# Side-chain substitutions in a minibinder against a response regulator receiver protein

The target, a response regulator receiver protein from Hyphomicrobiales, had the sequence: MSSPAVSSPVVALVAEDEFLLRMEAADTLTDAGFTVLEVTTADDALRFLEERDGVDLLFTDVNMPGDLSGFDLAREVAGRWPEITIIVCSGATRPEPGDLPEKARFIDKPYSATLVQQILRELRAA

The starting design, a minibinder of 66 residues, had the sequence: EIRIYKEGDYFRFDFIEDGKIVRRKYFVISSKISTLEYALEILKQLVEYYFGNKKYNIKVYFYEVQ

In silico complex, binder last:
């Protein structure tokens, strides 16, 4: 039986097409202790996850250019990488029953850095 | 000074002041845009964001890792 002390960087992937909003989300997650990678489409986010391990959090917008919405991305990630924590945010599209994976959190835009930090604390305490 | 490293499927941008890294940003490389064009687009946005409309002589270096 191995008992390695596994210490991994805490890594977040931020999927958001609007530059200022993406920078604000990334800064918020960096302040919460994540190493943050930024991506602008759900399609590129999914491809990155298929090619790499080690992402702990997905923070995604719903409406982005490309073939996949943030709801599509969240559903794929929940099914394929169930250990990844998922936060979905939107200002225009609200989830209907079935849109979000069971463990995903939804946040309305505009959101404060304080709200995001609180959600992260709640998810870590669970 | 900004140093751009291509590390496989993402860029790392190090912002350096007085020989110290003061900021580090990571961007997943797009499938739809050539690597150089995308790096330059990101650079333009970051310069505008962090340095605004001020005219600066910012030295930029691009490195391919490995």
């Amino acid at each position: 039986m191995s008992s390695p002390a596994v210490s991994s960087p805490v890594v977040a992937l931020v999927a958001e097409d609007e530059f200022l909003l993406r920078m604000e989300a990334a800064d918020t997650l960096t302040d919460a202790g994540f190493t943050v990678l930024e991506v602008t489409t759900a399609d590129d986010a999914l491809r990155f996850l298929e090619e790499r391990d080690g992402v702990d959090l997905l923070f995604t917008d719903v409406n982005m250019p490309g073939d996949l919405s943030g709801f599509d991305l969240a559903r794929e990630v929940a099914g394929r990488w169930p250990e990844i924590t998922i936060i979905v945010c939107s200002g225009a599209t609200r989830p209907e029953p079935g849109d979000l994976p069971e463990k995903a959190r939804f946040i309305d835009k505009p959101y404060s850095a304080t709200l995001v930090q609180q959600i992260l604390r709640e998810l870590r305490a669970a | 000074e900004i140093r751009i490293y291509k590390e496989g499927d993402y860029f790392r941008f190090d912002f350096i002041e007085d020989g110290k890294i003061v900021r580090r940003k990571y961007f997943v490389i797009s499938s739809k845009i050539s690597t150089l064009e995308y790096a330059l687009e990101i650079l333009k946005q970051l310069v505008e964001y962090y340095f605004g409309n001020k005219k600066y002589n910012i030295k930029v270096y691009f490195y391919e890792v490995q």

The site on the target comprised a strand running from Thr35 to Val39 and the helical surfaces on either side. One flank presented Phe19, Leu20, Met23 and Asp27; the other presented Asp44, Arg47 and Phe48, with Arg52 in a loop beyond. The binder laid its third strand along the target strand, pairing backbones at the target's Glu38, and rested its helix against the Phe19 flank. Every structure and binding effect described here is a computational prediction, not a measurement. Each variant was built from, and compared with, the best design up to that point, called the working design.

1. For L36E, the prediction was that binding stayed flat. Position 36, in the binder's helix, made no lasting contact with the target as leucine or as glutamate, which probably explains why the added charge mattered little. A backbone hydrogen bond appeared between the binder's Glu7 and the target's Arg52, without evident benefit. The substitution was not kept.

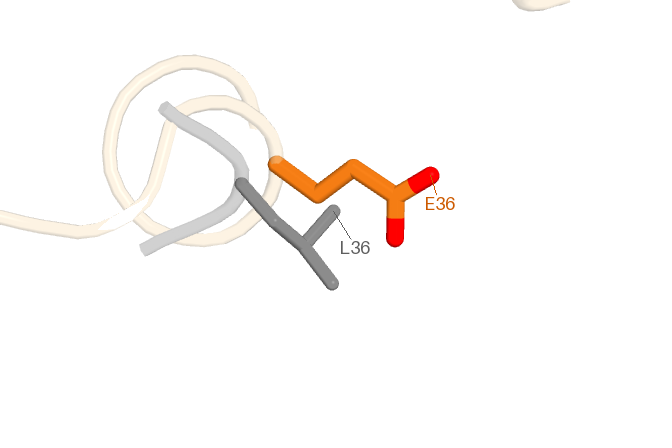
L36E, with no target residue near enough to draw; in the close-ups, old side chains are gray, new ones orange and target residues blue. Here and below, any dashes link polar atoms that lie close in one sampled model; some don't hold up in repeat predictions, and the text doesn't count them.

2. Y26H+F27V+Y50D was predicted to reduce affinity greatly and was rejected. In the binder's third strand, Tyr26 had lain against the target's Thr35, Val36 and Leu37 while hydrogen bonding through its backbone to Glu38, and Phe27 had rested on Glu38. The helical Tyr50 had covered the target's Met23. The variant could not be placed reliably on the target. Shrinking these aromatic side chains and putting a carboxylate near methionine plausibly removed too much nonpolar contact, although no single substitution could be blamed.

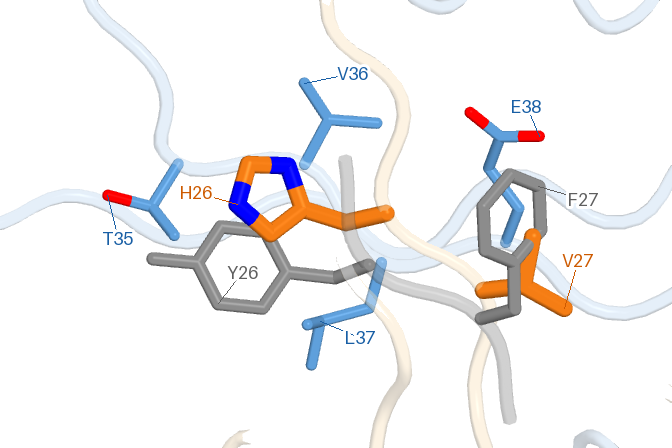
Y26H+F27V beside the target's Thr35, Val36, Leu37 and Glu38.

3. With I21V, the binder was computed to perform like the working design. Although residue 21 belonged to the binder's third strand, neither isoleucine nor valine engaged the target persistently. Losing one carbon from a branched side chain away from the interface seemed immaterial, and Ile21 stayed.

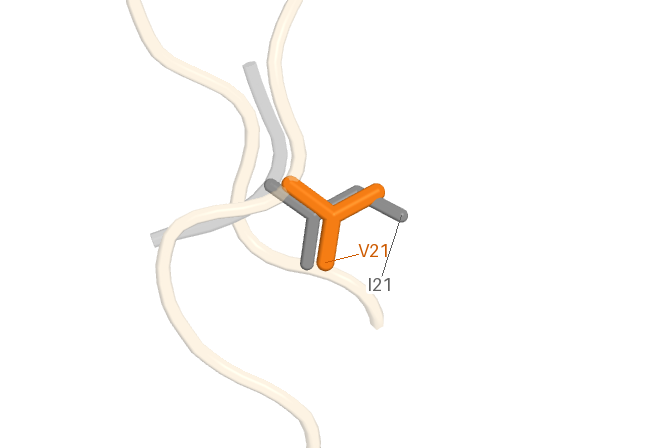
I21V, with no target residue within drawing range.

4. Introduced together, K25Y+F27H+V28Y were a severe setback for predicted binding and were discarded. The binder's Lys25 had formed salt bridges with the target's Asp27 and Glu38 and leaned on Met23, while Phe27 lay over Glu38. Val28 had fitted against the target's Leu37, Val39 and Phe48, its backbone bonded to Glu38. No dependable arrangement of the complex emerged. Tyrosine cannot supply lysine's positive charge and may have been too bulky for the valine's place, so either change could have disrupted the strand pairing.

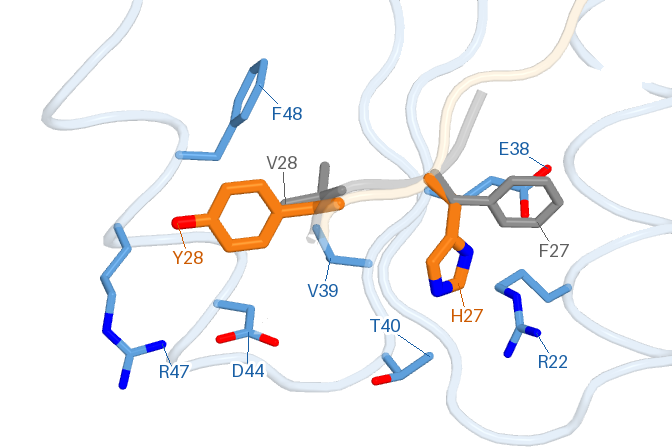
V28Y+F27H among target residues including Glu38, Val39, Asp44, Arg47 and Phe48.

5. With E7L+K20E+F51Y, the binder was expected to bind the target better, and this variant became the working design. In the binder's first strand, Leu7 made a backbone hydrogen bond to the target's Arg52, where Glu7 had made no regular contact. That bond needs no particular side chain, however, and had appeared without benefit in variant 1. Position 20 in the third strand and position 51 in the helix stayed clear of the target before and after. The contacts therefore did not explain the gain.

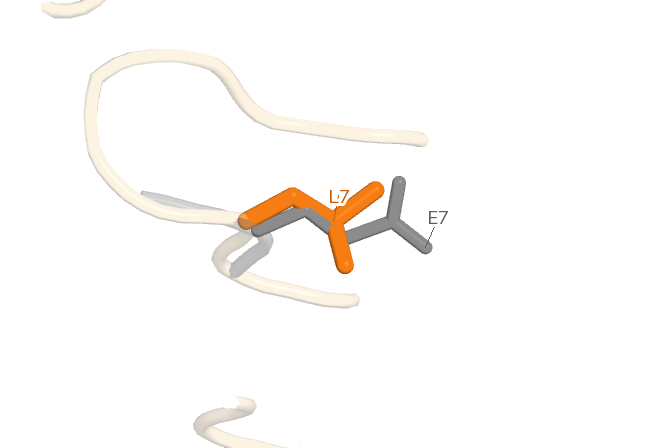
E7L, shown without target residues because none lay close enough to draw.

6. Relative to the working design, Y10F+K25M+V28L was predicted to be a far weaker binder and was dropped. Tyr10, in the binder's second strand, had contacted the target's Leu37, Phe48 and Arg52, and Val28 had shared the Leu37 and Phe48 surface. The variant had no credible bound position. These substitutions looked conservative in shape, but they removed a hydroxyl, enlarged the side chain at 28 and neutralized Lys25. As in variant 4, losing the salt bridges to the target's Asp27 and Glu38 was one possible cause.

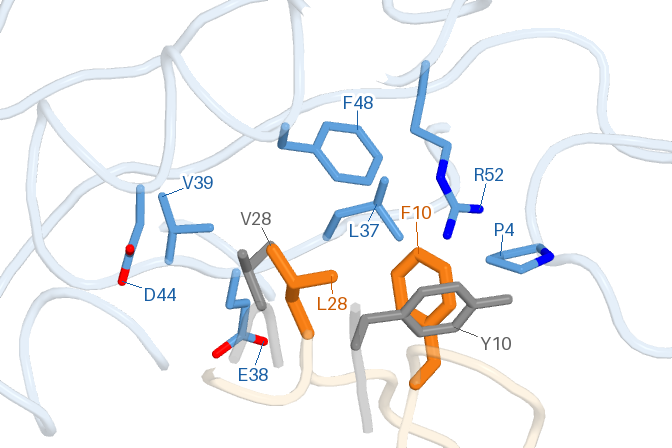
V28L+Y10F with nearby target residues, chiefly Leu37, Val39, Phe48 and Arg52.

7. The forecast for S30A was essentially unchanged binding. Ser30, in a binder loop, had only grazed the target's Asp44, and alanine brushed Asp44 and Arg47 just as lightly. The serine hydroxyl thus seemed to contribute little at this polar margin of the site. The substitution was not adopted.

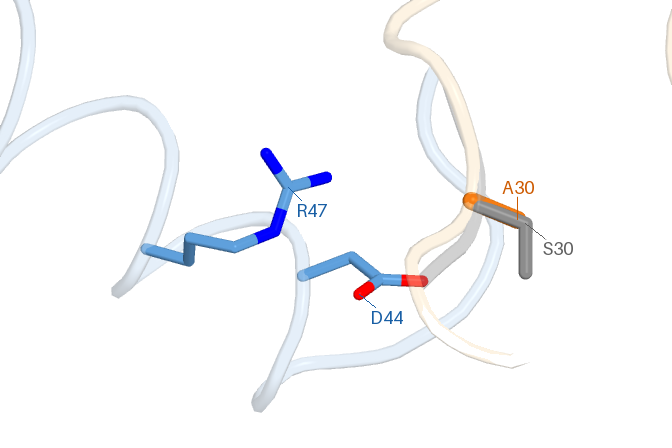
S30A next to the target's Asp44 and Arg47.

8. In the modelled complex, E1M was an affinity-enhancing change, and it joined the working design. Neither glutamate nor methionine at the start of the binder's first strand held any contact with the target. Removing a negative charge might have helped in approaching an acidic surface, but the contacts offered no explanation.

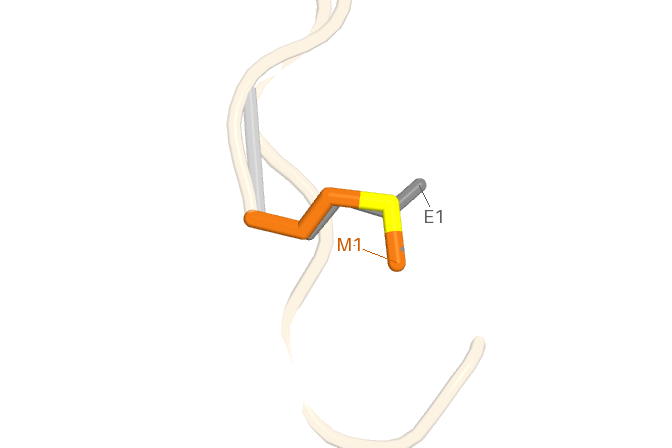
E1M, which had no target residue close enough to show.

9. The K55R variant performed on a par with the working design in the prediction. The substitution preserved a positive charge in a binder loop that did not engage the target with either side chain, consistent with the neutral result. Lys55 was retained.

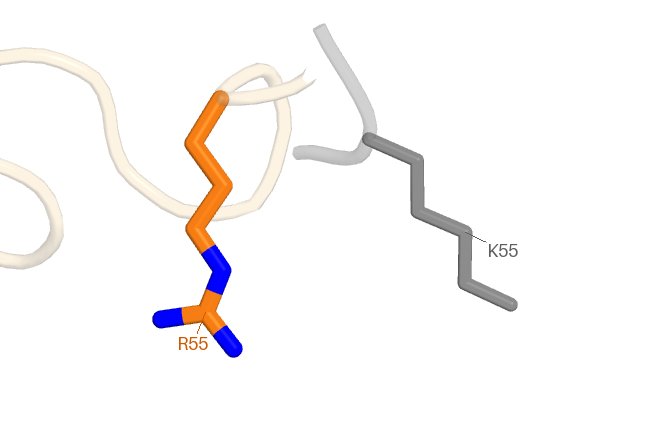
K55R, with the earlier binder laid onto the new pose and no target residue near enough to draw.

10. Taken together, S30H+I33M+Y49V improved predicted binding and were carried forward. In the binder's loop, His30 lightly touched the target's Thr40 as well as Asp44, while position 33 remained out of contact. In the helix, Val49 kept the tyrosine's contacts with the target's Phe19 and Met23 but no longer reached Leu20. The binder's Lys25, Leu46 and Tyr50 also lost their close packing with Met23. A compact nonpolar residue apparently sufficed at 49, but the reduced contact did not account for the gain, and no substitution could be credited individually.

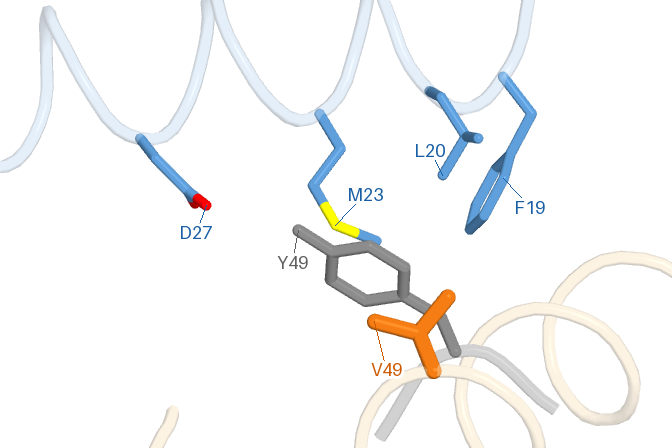
Y49V facing the target's Phe19, Leu20, Met23 and Asp27.

11. Once Y5F+H30A+S34T was made, the binder was expected to bind worse, so the variant was set aside. Binder positions 5, in the first strand, and 34, in a loop, had no persistent target partner in either form. Ala30 still skimmed the target's Asp44 but lost the histidine's slight contact with Thr40. Since alanine had matched serine in variant 7, histidine may have offered something that both small residues lacked, though the accompanying substitutions could equally have been responsible.

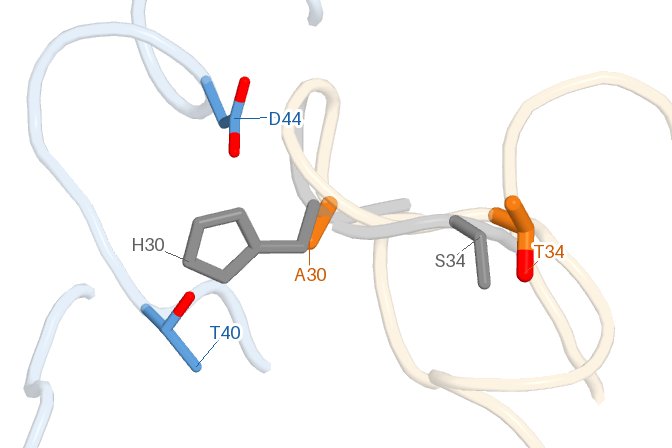
H30A+S34T near the target's Thr40 and Asp44.

12. Against the working design, Y26I+Y38A+Q45L was computed to be a much poorer binder and was rejected. The binder's Tyr26 had covered the target's Thr35 and Leu37 and paired with the Glu38 backbone. In the binder's helix, Tyr38 had just reached the target's Thr40, and Gln45 had rested against Phe19. The variant's position on the target could not be established. Isoleucine may have covered the strand less well than a flat ring, and truncating Tyr38 may have loosened the binder's own structure, but these effects were not separable.

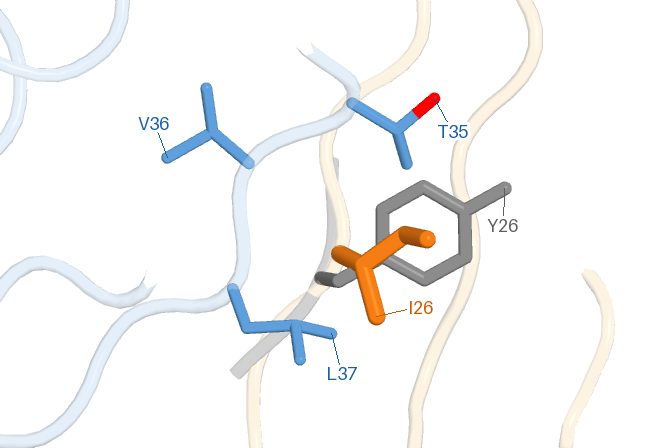
Y26I alongside the target's Thr35, Val36 and Leu37.

13. For K25L, predicted binding fell sharply, and the lysine was kept. The binder's Lys25 had been salt-bridged to the target's Asp27 and Glu38, and without it no reliable complex was obtained. Leucine is shorter and uncharged, so it would leave both carboxylates without this partner. As a lone substitution, it showed that losing Lys25 could be enough to account for variants 4 and 6, where tyrosine and methionine had likewise removed the charge.

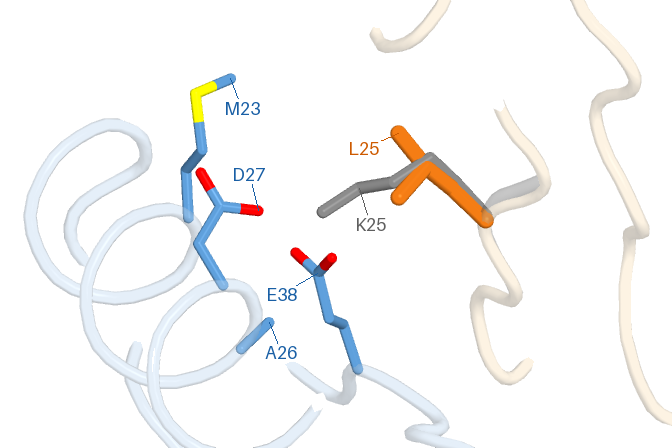
K25L, laid onto the earlier design's pose, with the target's Met23, Ala26, Asp27 and Glu38.

14. For the binder in complex with the target, F62Y was predicted to be affinity-neutral. Position 62, in the binder's fourth strand, lay outside the interface with either ring, so the added hydroxyl found no target partner. The working design was left as it stood.

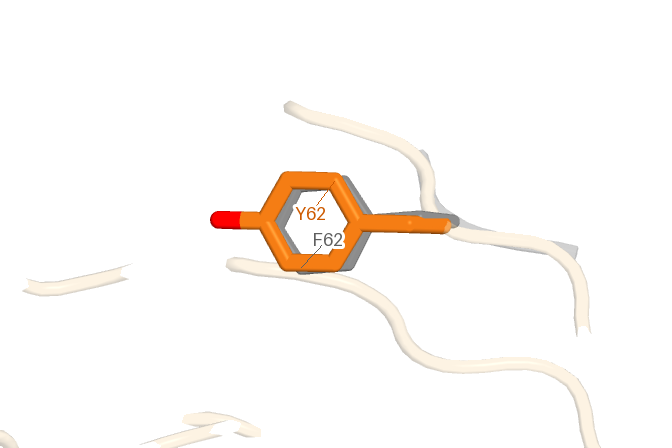
F62Y, too far from the target for any of its residues to be drawn.

15. Carrying F27Y, the binder was modelled as matching the working design. Tyrosine lay against the target's Glu38 just as phenylalanine had, suggesting that the ring provided the contact and the hydroxyl added little. Phe27 remained in place.

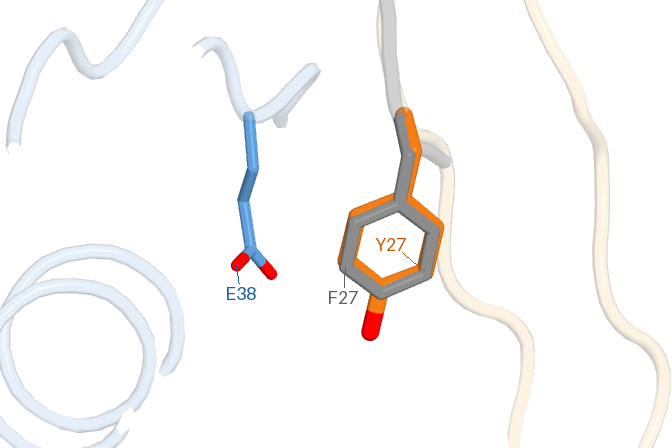
F27Y against the target's Glu38.

16. In combination, F27Y+S31K+Y50I was a large setback for computed binding and was not kept. Tyr27 again contacted the target's Glu38 and had been neutral alone, which pointed to the other substitutions. The binder's loop residue Ser31 had hydrogen bonded to the target's Asp44 through both backbone and side chain. Lysine lost those bonds and lay against the target's Arg47, bringing positive charges together. Ile50 gave up only a marginal contact with the target's Met23, so S31K was the likelier cause, although it was not tested alone.

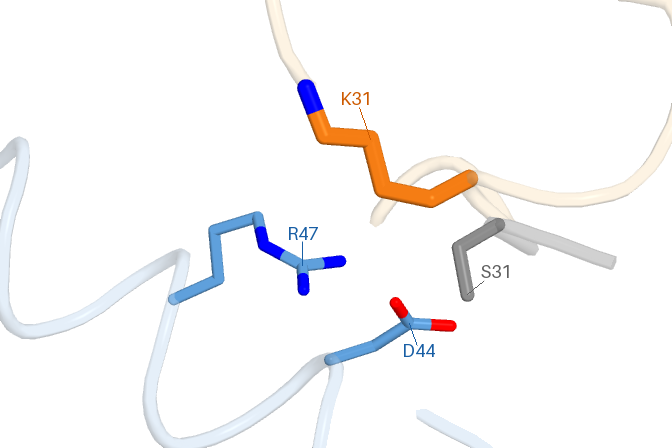
S31K beside the target's Asp44 and Arg47.

17. With Y26L+F27I+Y50F, the binder was predicted to bind less well, and the working design stood. Leu26 preserved the backbone bond to the target's Glu38 and the contact with Leu37, but touched Val36 in place of Thr35. Ile27 still met Glu38, the binder's Val28 gained side-chain contact with it, and Phe50 restored packing against the target's Met23. The contacts gave no clear reason for the decline. Aliphatic side chains may have covered the target strand less effectively than rings, although Y50F could not be excluded.

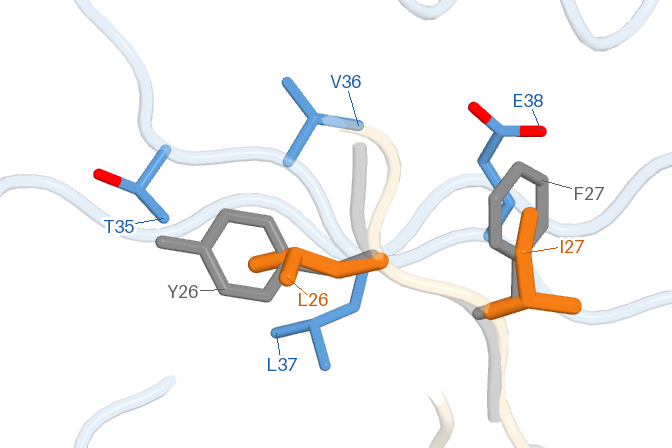
Y26L+F27I along the target's Thr35, Val36, Leu37 and Glu38.

The best design overall was variant 10, which carried E1M+E7L+K20E+S30H+I33M+Y49V+F51Y. It was predicted to bind far better than the starting design, with a confidently modelled interface. Its sequence was: MIRIYKLGDYFRFDFIEDGEIVRRKYFVIHSKMSTLEYALEILKQLVEVYYGNKKYNIKVYFYEVQ

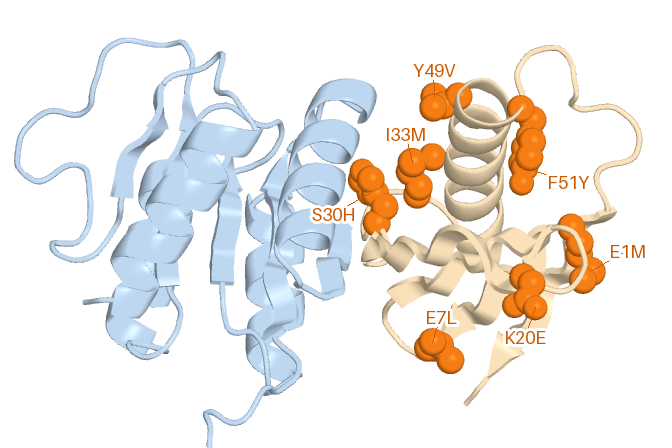
The final complex, with the target in pale blue, the binder in pale orange and side chains differing from the start as orange spheres.

The predictions favored a binder whose third strand paired with the target's Glu38 through the backbones of positions 26 and 28. The clearest side-chain requirement was lysine at binder position 25, reaching the target's Asp27 and Glu38. With less certainty, since the evidence came mostly from combined substitutions, they favored tyrosine at 26 over the target's Thr35 and Leu37, phenylalanine or tyrosine at 27, and a small hydrogen-bonding residue at 31 facing the target's Asp44.

The binder's Tyr10 and Val28 covered the target's Leu37 and Phe48, and its Asp9 formed a salt bridge with Arg52, though none was varied alone. On the other flank, the binder's Gln45, Leu46 and Val49 contacted the target's Phe19, with valine offering enough nonpolar surface to reach Met23 as well.

The changes to avoid, on these predictions, were an uncharged residue at binder position 25 and, more tentatively, a long positive side chain near the target's Arg47 or loss of the rings at 26 and 27. The predicted gains came from variants that left the central strand contacts intact and altered the periphery, for reasons the contacts did not reveal.